Student: Let's start with the surface that this nanobody covers on its target, the PsbP-related protein from Deinococcus. These are the two chains, each numbered straight along from its first residue.
Target: MPLHATRASVFLACVLLNLSAQAGATPFHDAELGFSFQPPSGWKKRAVAGARVAYLAPEQIGGHTPNLNLVVTTSPTPITAQVIREGLAGIRAGIPDMRNYSEKQVRVAGATAYLLSYDGAARGQSLHAEQLVLVKANRVYTLTGGAPSSLGGRYSPIFQKVFRSVRFTK
Starting nanobody: EVQLVESGGGLVQTGDSLRLSCAASGSTSGLYLMAWFRQAPGKQRELVARVNIGGRTDYADFAKVRFTISRDTAKQTVYLQMSSLRPEDTAVYYCAVWRGMLKYWGQGTQVTVSS

A model of the two together, with the target as the first chain:
Amino acid sequence: MPLHATRASVFLACVLLNLSAQAGATPFHDAELGFSFQPPSGWKKRAVAGARVAYLAPEQIGGHTPNLNLVVTTSPTPITAQVIREGLAGIRAGIPDMRNYSEKQVRVAGATAYLLSYDGAARGQSLHAEQLVLVKANRVYTLTGGAPSSLGGRYSPIFQKVFRSVRFTK
Amino acid sequence: EVQLVESGGGLVQTGDSLRLSCAASGSTSGLYLMAWFRQAPGKQRELVARVNIGGRTDYADFAKVRFTISRDTAKQTVYLQMSSLRPEDTAVYYCAVWRGMLKYWGQGTQVTVSS
Repeated sequence: MPLHATRASVFLACVLLNLSAQAGATPFHDAELGFSFQPPSGWKKRAVAGARVAYLAPEQIGGHTPNLNLVVTTSPTPITAQVIREGLAGIRAGIPDMRNYSEKQVRVAGATAYLLSYDGAARGQSLHAEQLVLVKANRVYTLTGGAPSSLGGRYSPIFQKVFRSVRFTK
Repeated sequence: EVQLVESGGGLVQTGDSLRLSCAASGSTSGLYLMAWFRQAPGKQRELVARVNIGGRTDYADFAKVRFTISRDTAKQTVYLQMSSLRPEDTAVYYCAVWRGMLKYWGQGTQVTVSS
């Protein structure tokens, strides 16, 4: 019954596509820190030196792979407002060709946080970066999303959704 | 997490040159700004020079002509070449690096310039 098998195969393919669309990304959870967030859907987890975790977009644009990473730094002393001001000044001074810098203090997951947005250069390419900087206890949690500057509008909503998903379980 | 070890300080004569080195170890991925500061007796600590990850340098006015900052990214090391040293350059010189939102300091190396 060749016509019957052909029609059944087309129907099954459509059903499988719908099931794949419902799968969500696995949350990142660090049990030691009690820190979690929801990574972008379809992005792949990768170990990167200096980062607690990194996620890479499946696409590459102009030799750049859009990404999101977490860096956690621990201070042996209390993290004061002056420490944070010096850190923000360091970012402004340390990123090549820094442009369009903005910062906003907010509360996220019960912690003081800073939302940063800026453009800069890396390896001859203009990149857009957005950062959520969280201060809790003696730690600073920095989530950074990066993409080509021309595509900042495309990726900013993806980064902001991740920032809104941050939770502390401790 | 980041340890900094300065070296190259010492006692020298007016007009001499010195090269300071600062090696970073530990969690050194993502060091994006490195700098030299100095503190003379009774003075506040002041920036001498800094270099960002892209190689752009900034100097204090007193350092622009006589001092050169550079970095070796493979060795995670920052250098300060000091030329035509003067007695007023006498200070403890401190290395600093930025990783994430935190700045890390070395313990300092003494430079003493005699007349």
What does the covered surface look like?

Tutor: It is mostly a greasy patch with a polar rim. One side is a target helix running from V83 to G94, where I84, L88 and I91 offer oily side chains and G90, A93 and G94 leave little bulk. Beside it lie target strands carrying V71, T73, V133, V140 and T142. Loops complete the edge: V48 to A51 at one end, S75 and P76 at another, and I95 and P96 just past the helix. The binder's third loop, CDR3, sits over the middle, with M101 against the helix and strands and K103 in a salt bridge with the target's E86. CDR1 and CDR2 cover the helix end and the nearby loops. Keep in mind that these structures are computed, and that each change in binding is a model's judgment of the interface, not a laboratory result.

Student: The first step makes three replacements in the binder: S29F and Y32I in CDR1, and M101L in CDR3. S29 touches the target's A49, Y32 lies against G90, I91 and G94, and M101 reaches G87, L88, I91, V133 and V140. What happens?

Tutor: Together they are predicted to strengthen binding, so all three go into the new parent. F29 now meets V48, G50, A51 and V71 on the target, I32 keeps I91 and G94, and L101 trades I91 for I84. A large aromatic ring in place of a small polar serine probably buries more greasy surface, but the three arrive together, so none can take the credit alone.

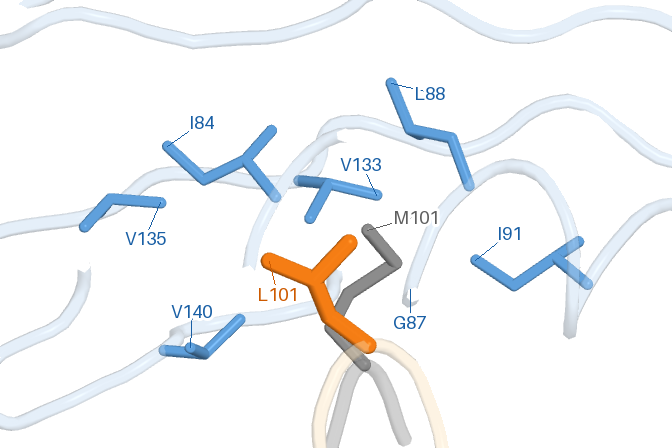
Close-up of M101L, with the old side chain in gray, the new one in orange and the target's I84, G87, L88, I91, V133, V135 and V140 in blue. Each close-up shows one of several predicted models, with close polar atoms joined by dashes; some don't hold up in repeat predictions, and the text doesn't count them.

Student: Next come L31I in CDR1 and R56K in CDR2. Neither old residue has a steady contact with the target. Does the pair matter?

Tutor: It does in the model: this step, too, is predicted to strengthen binding, and the parent now carries I31 and K56. Yet neither new side chain gains a steady target contact. Both swaps keep the general character of the residue, greasy for greasy and positive for positive, and the contacts don't explain the gain.

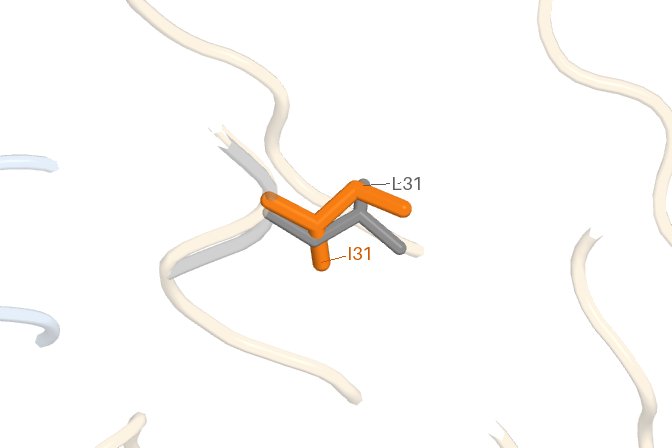
Close-up of L31I in the binder, where no target residue is close enough to be drawn.

Student: Now a single replacement in CDR3, L102I. In the parent, L102 rests against the target's T73, T74, S75 and V140. Does moving a branch of the side chain change anything?

Tutor: Predicted binding stays about where it was, so the parent keeps L102. I102 holds T73, S75 and V140 and lets go of T74. Leucine and isoleucine are equally greasy and nearly the same size, which probably explains the small difference.

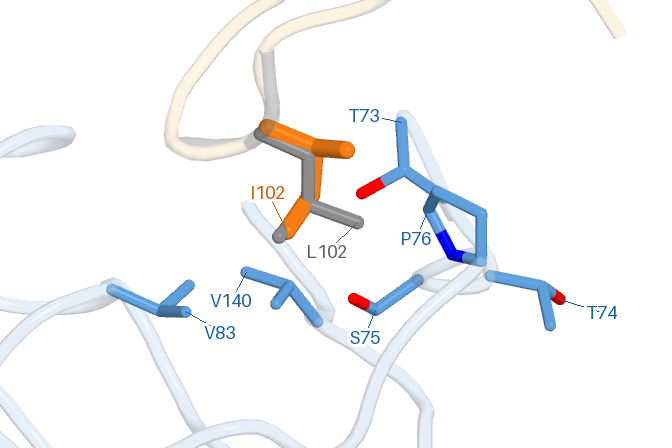
Close-up of L102I beside the target's T73, T74, S75, P76, V83 and V140.

Student: The following step combines F29Y in CDR1, R50G in CDR2 and Y104M in CDR3. F29 covers V48, G50, A51, N69 and V71 of the target, R50 only grazes A93, and the side chain of Y104 hydrogen-bonds to the backbone of T74. How does the trio do?

Tutor: It is predicted to weaken binding, and the parent stands. Y29 keeps all of F29's neighbors and adds a hydrogen bond to N69. G50 touches nothing steadily, and M104 rests on T73 without the bond to T74. Elsewhere, R99 gains contacts with V71, V72 and T73, while L33 loses A93 and G94. Methionine can't replace tyrosine's hydroxyl, which may be part of the cost, but this step can't separate the three.

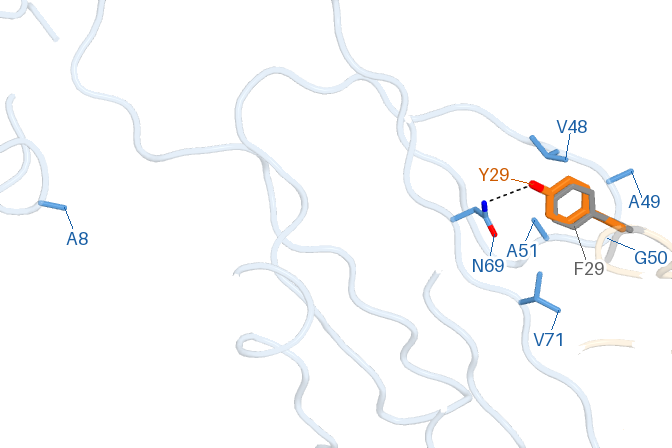
Close-up of F29Y near the target's A8, V48, A49, G50, A51, N69 and V71.

Student: What about I32L in CDR1 with R99L in CDR3? I32 touches I91 and G94 on the target. R99 hydrogen-bonds through its side chain to the backbone of G50 and also lies against T73.

Tutor: No real change in binding is predicted, and the parent is kept. L32 holds I91 and G94 and picks up I95, while L99 stays on T73 but gives up the bond to G50. A little more greasy contact may offset the lost hydrogen bond, though with both replacements made at once that is only a guess.

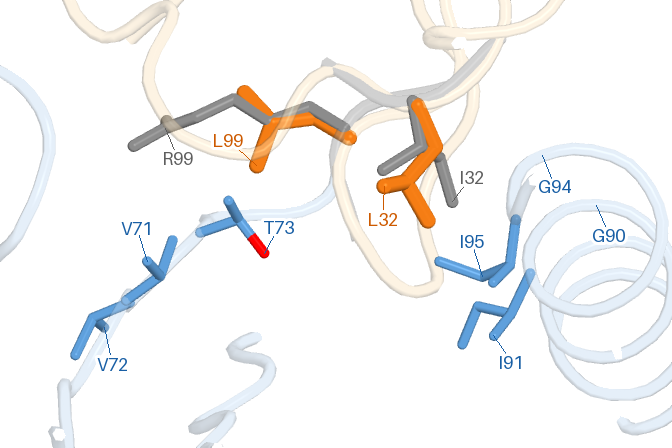
Close-up of I32L and R99L with the target's V71, V72, T73, G90, I91, G94 and I95.

Student: Then N52T and I53H in CDR2, along with L102T in CDR3. On the target, N52 hydrogen-bonds to the backbone of A93 and touches G94, I53 lies on P96, and L102 covers T73, T74, S75 and V140. What is the verdict?

Tutor: This step is predicted to weaken binding by a large margin, so nothing is carried forward. T52 keeps G94 but loses the bond to A93. H53 has no steady contact. T102 hydrogen-bonds to T73 but no longer reaches T74, S75 or V140, and L101 slips off I84. The likely theme is greasy contact given up for polar side chains, with the blame shared among three replacements.

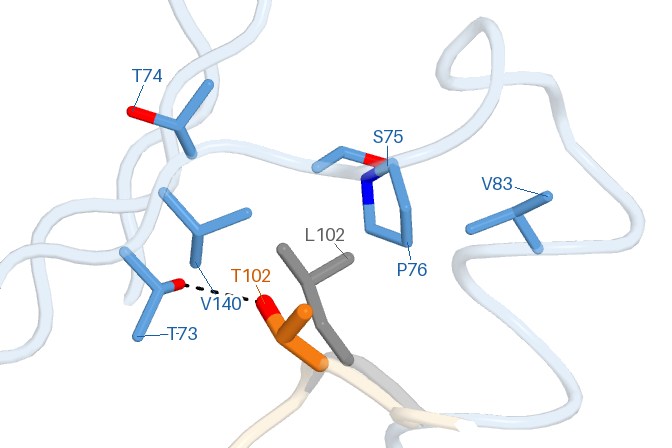
Close-up of L102T against the target's T73, T74, S75, P76, V83 and V140.

Student: Here are two more: G30K in CDR1 and L101Y in CDR3. G30 has no steady target contact, while L101 sits among I84, G87, L88, V133 and V140. How do they fare?

Tutor: A large loss of binding is predicted, and the parent remains. K30 only brushes the target's A13, N69 and T144. Y101 keeps G87, L88 and V133, adds I91, L116, T142 and Q131, with a hydrogen bond to the last, and leaves I84 and V140. F29 also trades N69 for A49, while W98 and Y104 each gain a contact. So the new contacts don't explain the loss; a bulkier, more polar side chain at 101 may suit this greasy spot poorly, but G30K could contribute.

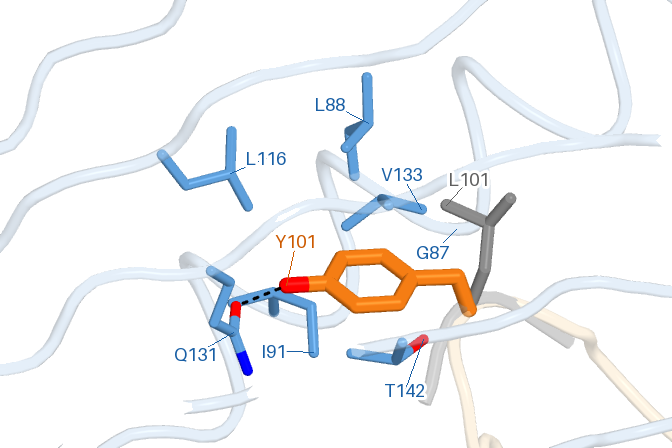
Close-up of L101Y, made together with G30K, beside the target's G87, L88, I91, L116, Q131, V133 and T142.

Student: Suppose L101Y is made alone. The old leucine has the same target neighbors as before: I84, G87, L88, V133 and V140.

Tutor: Alone, it is still predicted to weaken binding, though less severely than the pair, and L101 stays in the parent. Y101 makes the same new contacts, including the hydrogen bond to Q131, and the backbone of G100 now bonds to T73. So tyrosine carries a cost of its own, probably from its size and its polar hydroxyl, and G30K seems to add to it.

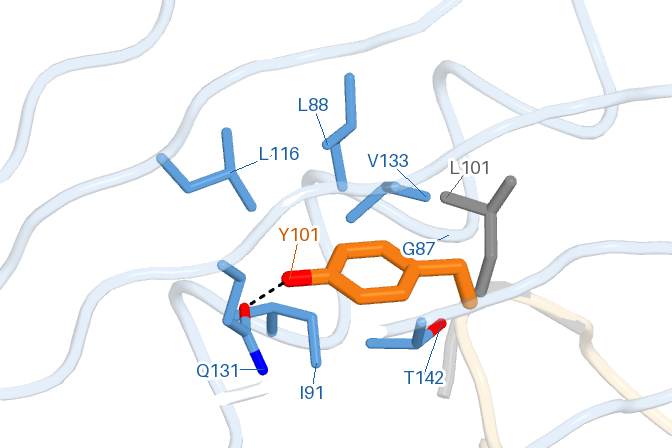
Close-up of L101Y as a single replacement, with the target's G87, L88, I91, L116, Q131, V133 and T142.

Student: Next door is G100L, also in CDR3. G100 has no side chain and only grazes the target's G87 and I91. What does a leucine do there?

Tutor: It is predicted to strengthen binding by a large margin, and L100 joins the parent. The new side chain reaches V71 and T142 on the target's strands. Y104 also gains P76, while L101 lets go of I84. Since this replacement stands alone, the gain is its own, most likely from the greasy surface that glycine lacks.

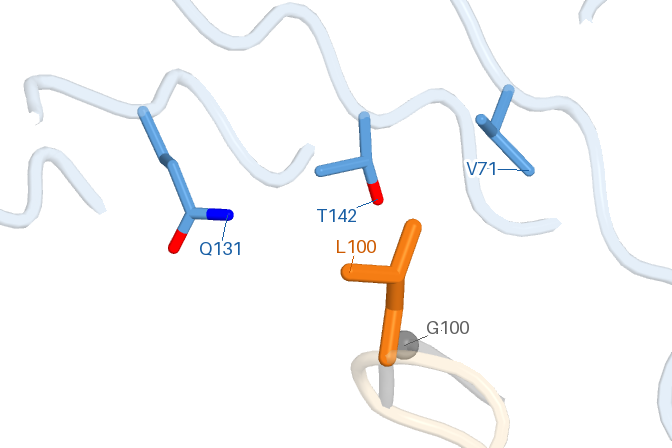
Close-up of G100L near the target's V71, Q131 and T142.

Student: With L100 in place, L101 touches G87, L88, V133 and V140 on the target. The next step is L101H.

Tutor: Binding is predicted to weaken greatly, so L101 is retained. H101 keeps V133 and adds I91 and T142, but loses G87, L88 and V140. Histidine is more polar than leucine, a probable handicap among so many greasy neighbors.

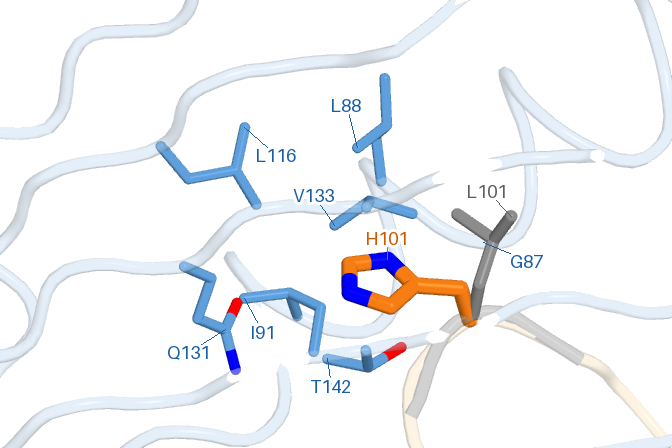
Close-up of L101H among the target's G87, L88, I91, L116, Q131, V133 and T142.

Student: Now L102N and Y104W together, both in CDR3. L102 covers T73, T74, S75 and V140 of the target. Y104 touches P76, and its side chain hydrogen-bonds to the backbone of T74.

Tutor: The pair is predicted to weaken binding sharply, and the parent is unchanged. N102 is left with a hydrogen bond to T73, and W104 has no steady target contact at all. Lost greasy contact at 102 and the lost bond at 104 are both plausible causes, and this step doesn't divide them.

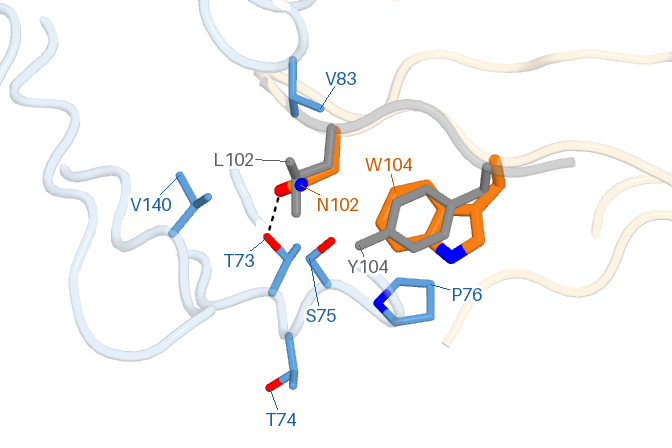
Close-up of L102N and Y104W with the target's T73, T74, S75, P76, V83 and V140.

Student: Another pair is L33R in CDR1 and Y104N in CDR3. L33 lies on the target's A93 and G94, and Y104 has the same contacts with T74 and P76.

Tutor: Here, too, a large weakening is predicted, and neither replacement is kept. The model doesn't settle on a dependable placement for the binder, so there are no new contacts worth reading. Putting a charge where a greasy leucine sat may contribute, but the structure can't confirm it.

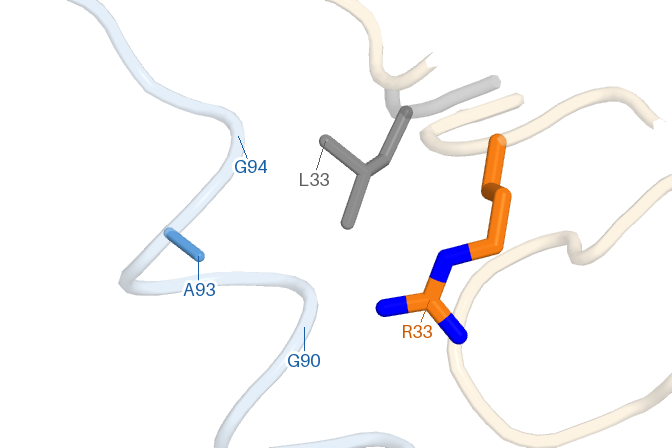
Close-up of L33R, made together with Y104N, beside the target's G90, A93 and G94.

Student: Turning to CDR2, take I53D alone. I53 rests on the target's P96.

Tutor: Predicted binding is about the same, and the parent keeps I53. D53 still touches P96, and its backbone hydrogen-bonds to the backbone of G94. The binder's E1 also gains a bond to the backbone of T74. These gains may balance the loss of a greasy side chain.

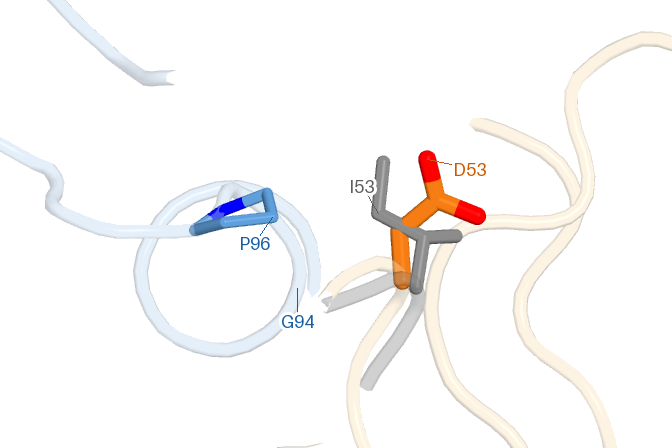
Close-up of I53D near the target's G94 and P96.

Student: And if I53D is joined by F29R in CDR1? F29 covers V48, G50, A51, N69 and V71 on the target, and I53 again sits on P96.

Tutor: Now binding is predicted to weaken, and the parent holds. R29 hydrogen-bonds to the backbone of A49 and keeps G50 and A51, but loses V48, N69 and V71. D53 keeps its earlier contacts and adds a hydrogen bond to S9. Because I53D alone changes little, F29R is the likelier cause, perhaps because a charged chain replaces a greasy ring.

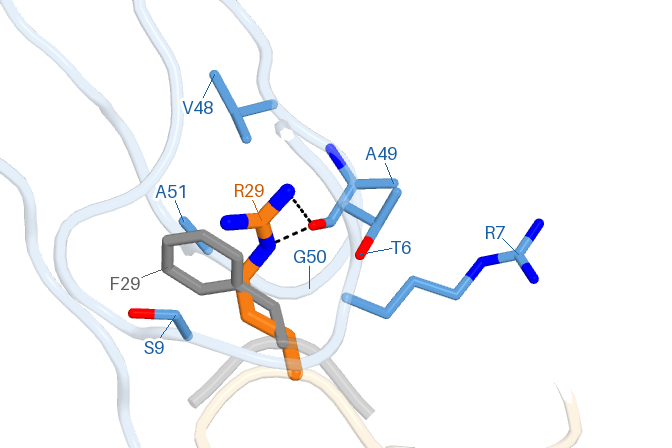
Close-up of F29R with the target's T6, R7, S9, V48, A49, G50 and A51.

Student: What does L33R do by itself? L33 touches A93 and G94 of the target.

Tutor: It is predicted to weaken binding, less drastically than when paired with Y104N, and L33 stays. R33 still touches A93 and G94, and E1 gains a bond to the backbone of T74. But W98 loses G90, and K103 loses its salt bridge with E86. A long charged side chain probably fits poorly where a compact greasy one sat.

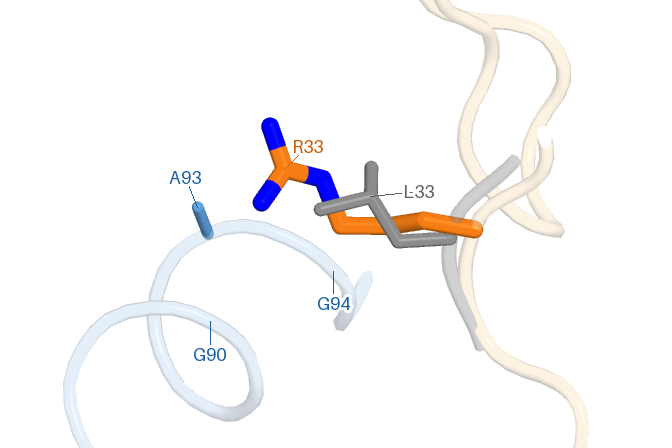
Close-up of L33R as a single replacement, with the target's G90, A93 and G94.

Student: Back in CDR3, the next step is L100K with L102D. L100 touches V71 and T142 on the target; L102 covers T73, T74, S75 and V140.

Tutor: The model predicts much weaker binding, so both leucines remain. K100 keeps V71 and hydrogen-bonds to T144, while D102 bonds to T73 and touches nothing else. L101 swaps V140 for I91, R99 leaves T73, and Y104 loses its bond to T74. Two charges replacing two greasy side chains is the probable problem, with no way to apportion it.

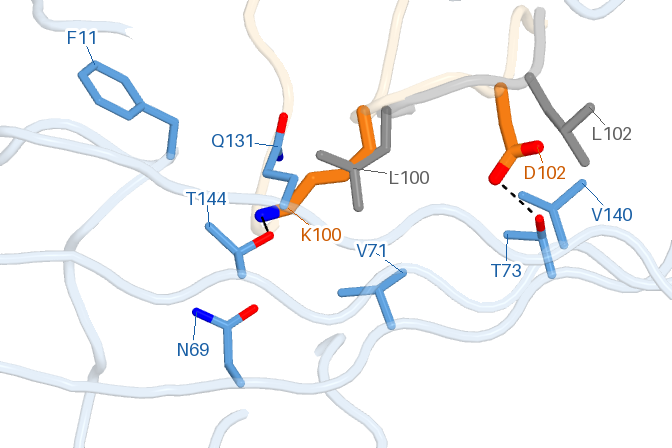
Close-up of L100K and L102D near the target's F11, N69, V71, T73, Q131, V140 and T144.

Student: And L100N alone, with the same old contacts, V71 and T142?

Tutor: This one is predicted to weaken binding as well, and L100 is kept. N100 looks busy: it touches V71, T73 and V140, with hydrogen bonds to T73, T142 and the backbone of V140. L101 regains I84, and R99 bonds to T73 instead of resting on it. However, L102 lets go of T74, and Y104 loses its bond there. Extra hydrogen bonds evidently don't make up for the change, perhaps because asparagine offers less greasy surface than leucine.

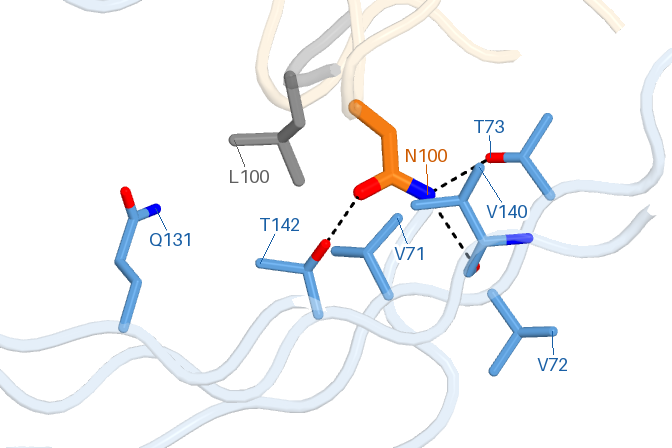
Close-up of L100N with the target's V71, V72, T73, Q131, V140 and T142.

Student: So which design comes out on top?

Tutor: The parent that gained L100. It differs from the starting nanobody by S29F, L31I, Y32I, R56K, G100L and M101L, and is predicted to bind far more strongly.
Best design: EVQLVESGGGLVQTGDSLRLSCAASGSTFGIILMAWFRQAPGKQRELVARVNIGGKTDYADFAKVRFTISRDTAKQTVYLQMSSLRPEDTAVYYCAVWRLLLKYWGQGTQVTVSS

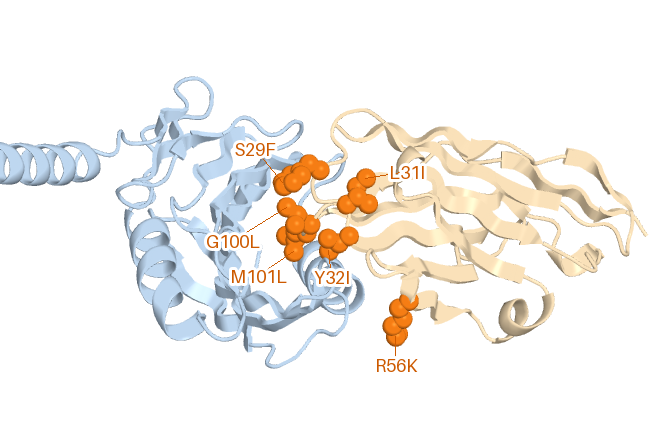
The whole final complex, with the target in pale blue, the binder in pale orange and the side chains that differ from the start as orange spheres.

Student: What does this target want from a binder, then?

Tutor: Above all, the predictions favor a greasy CDR3 center. Position 100 wants leucine: it beats both glycine and asparagine in single replacements. Position 101 also wants leucine, since tyrosine and histidine each cost binding alone. At 102, leucine and isoleucine do equally well, while threonine, asparagine and aspartate appear only in combinations that lose heavily, so the case against them is strong but shared.

Around that center, position 33 favors leucine over arginine. Position 29 seems to suit phenylalanine, with arginine the likely culprit in its pair and tyrosine unresolved. Position 32 appears to accept isoleucine or leucine, and 53 tolerates isoleucine or aspartate. Y104 looks worth keeping for its bond to the backbone of T74: methionine, tryptophan and asparagine all appear in weaker designs, though never alone. N52, W98 and K103 make sensible contacts, the last with the target's E86, but no step tests any of them by itself.

What to avoid, by these predictions, is placing polar or charged side chains against the greasy patch, even when they find new hydrogen bonds. A longer list of contacts is not, on its own, a sign of a better binder.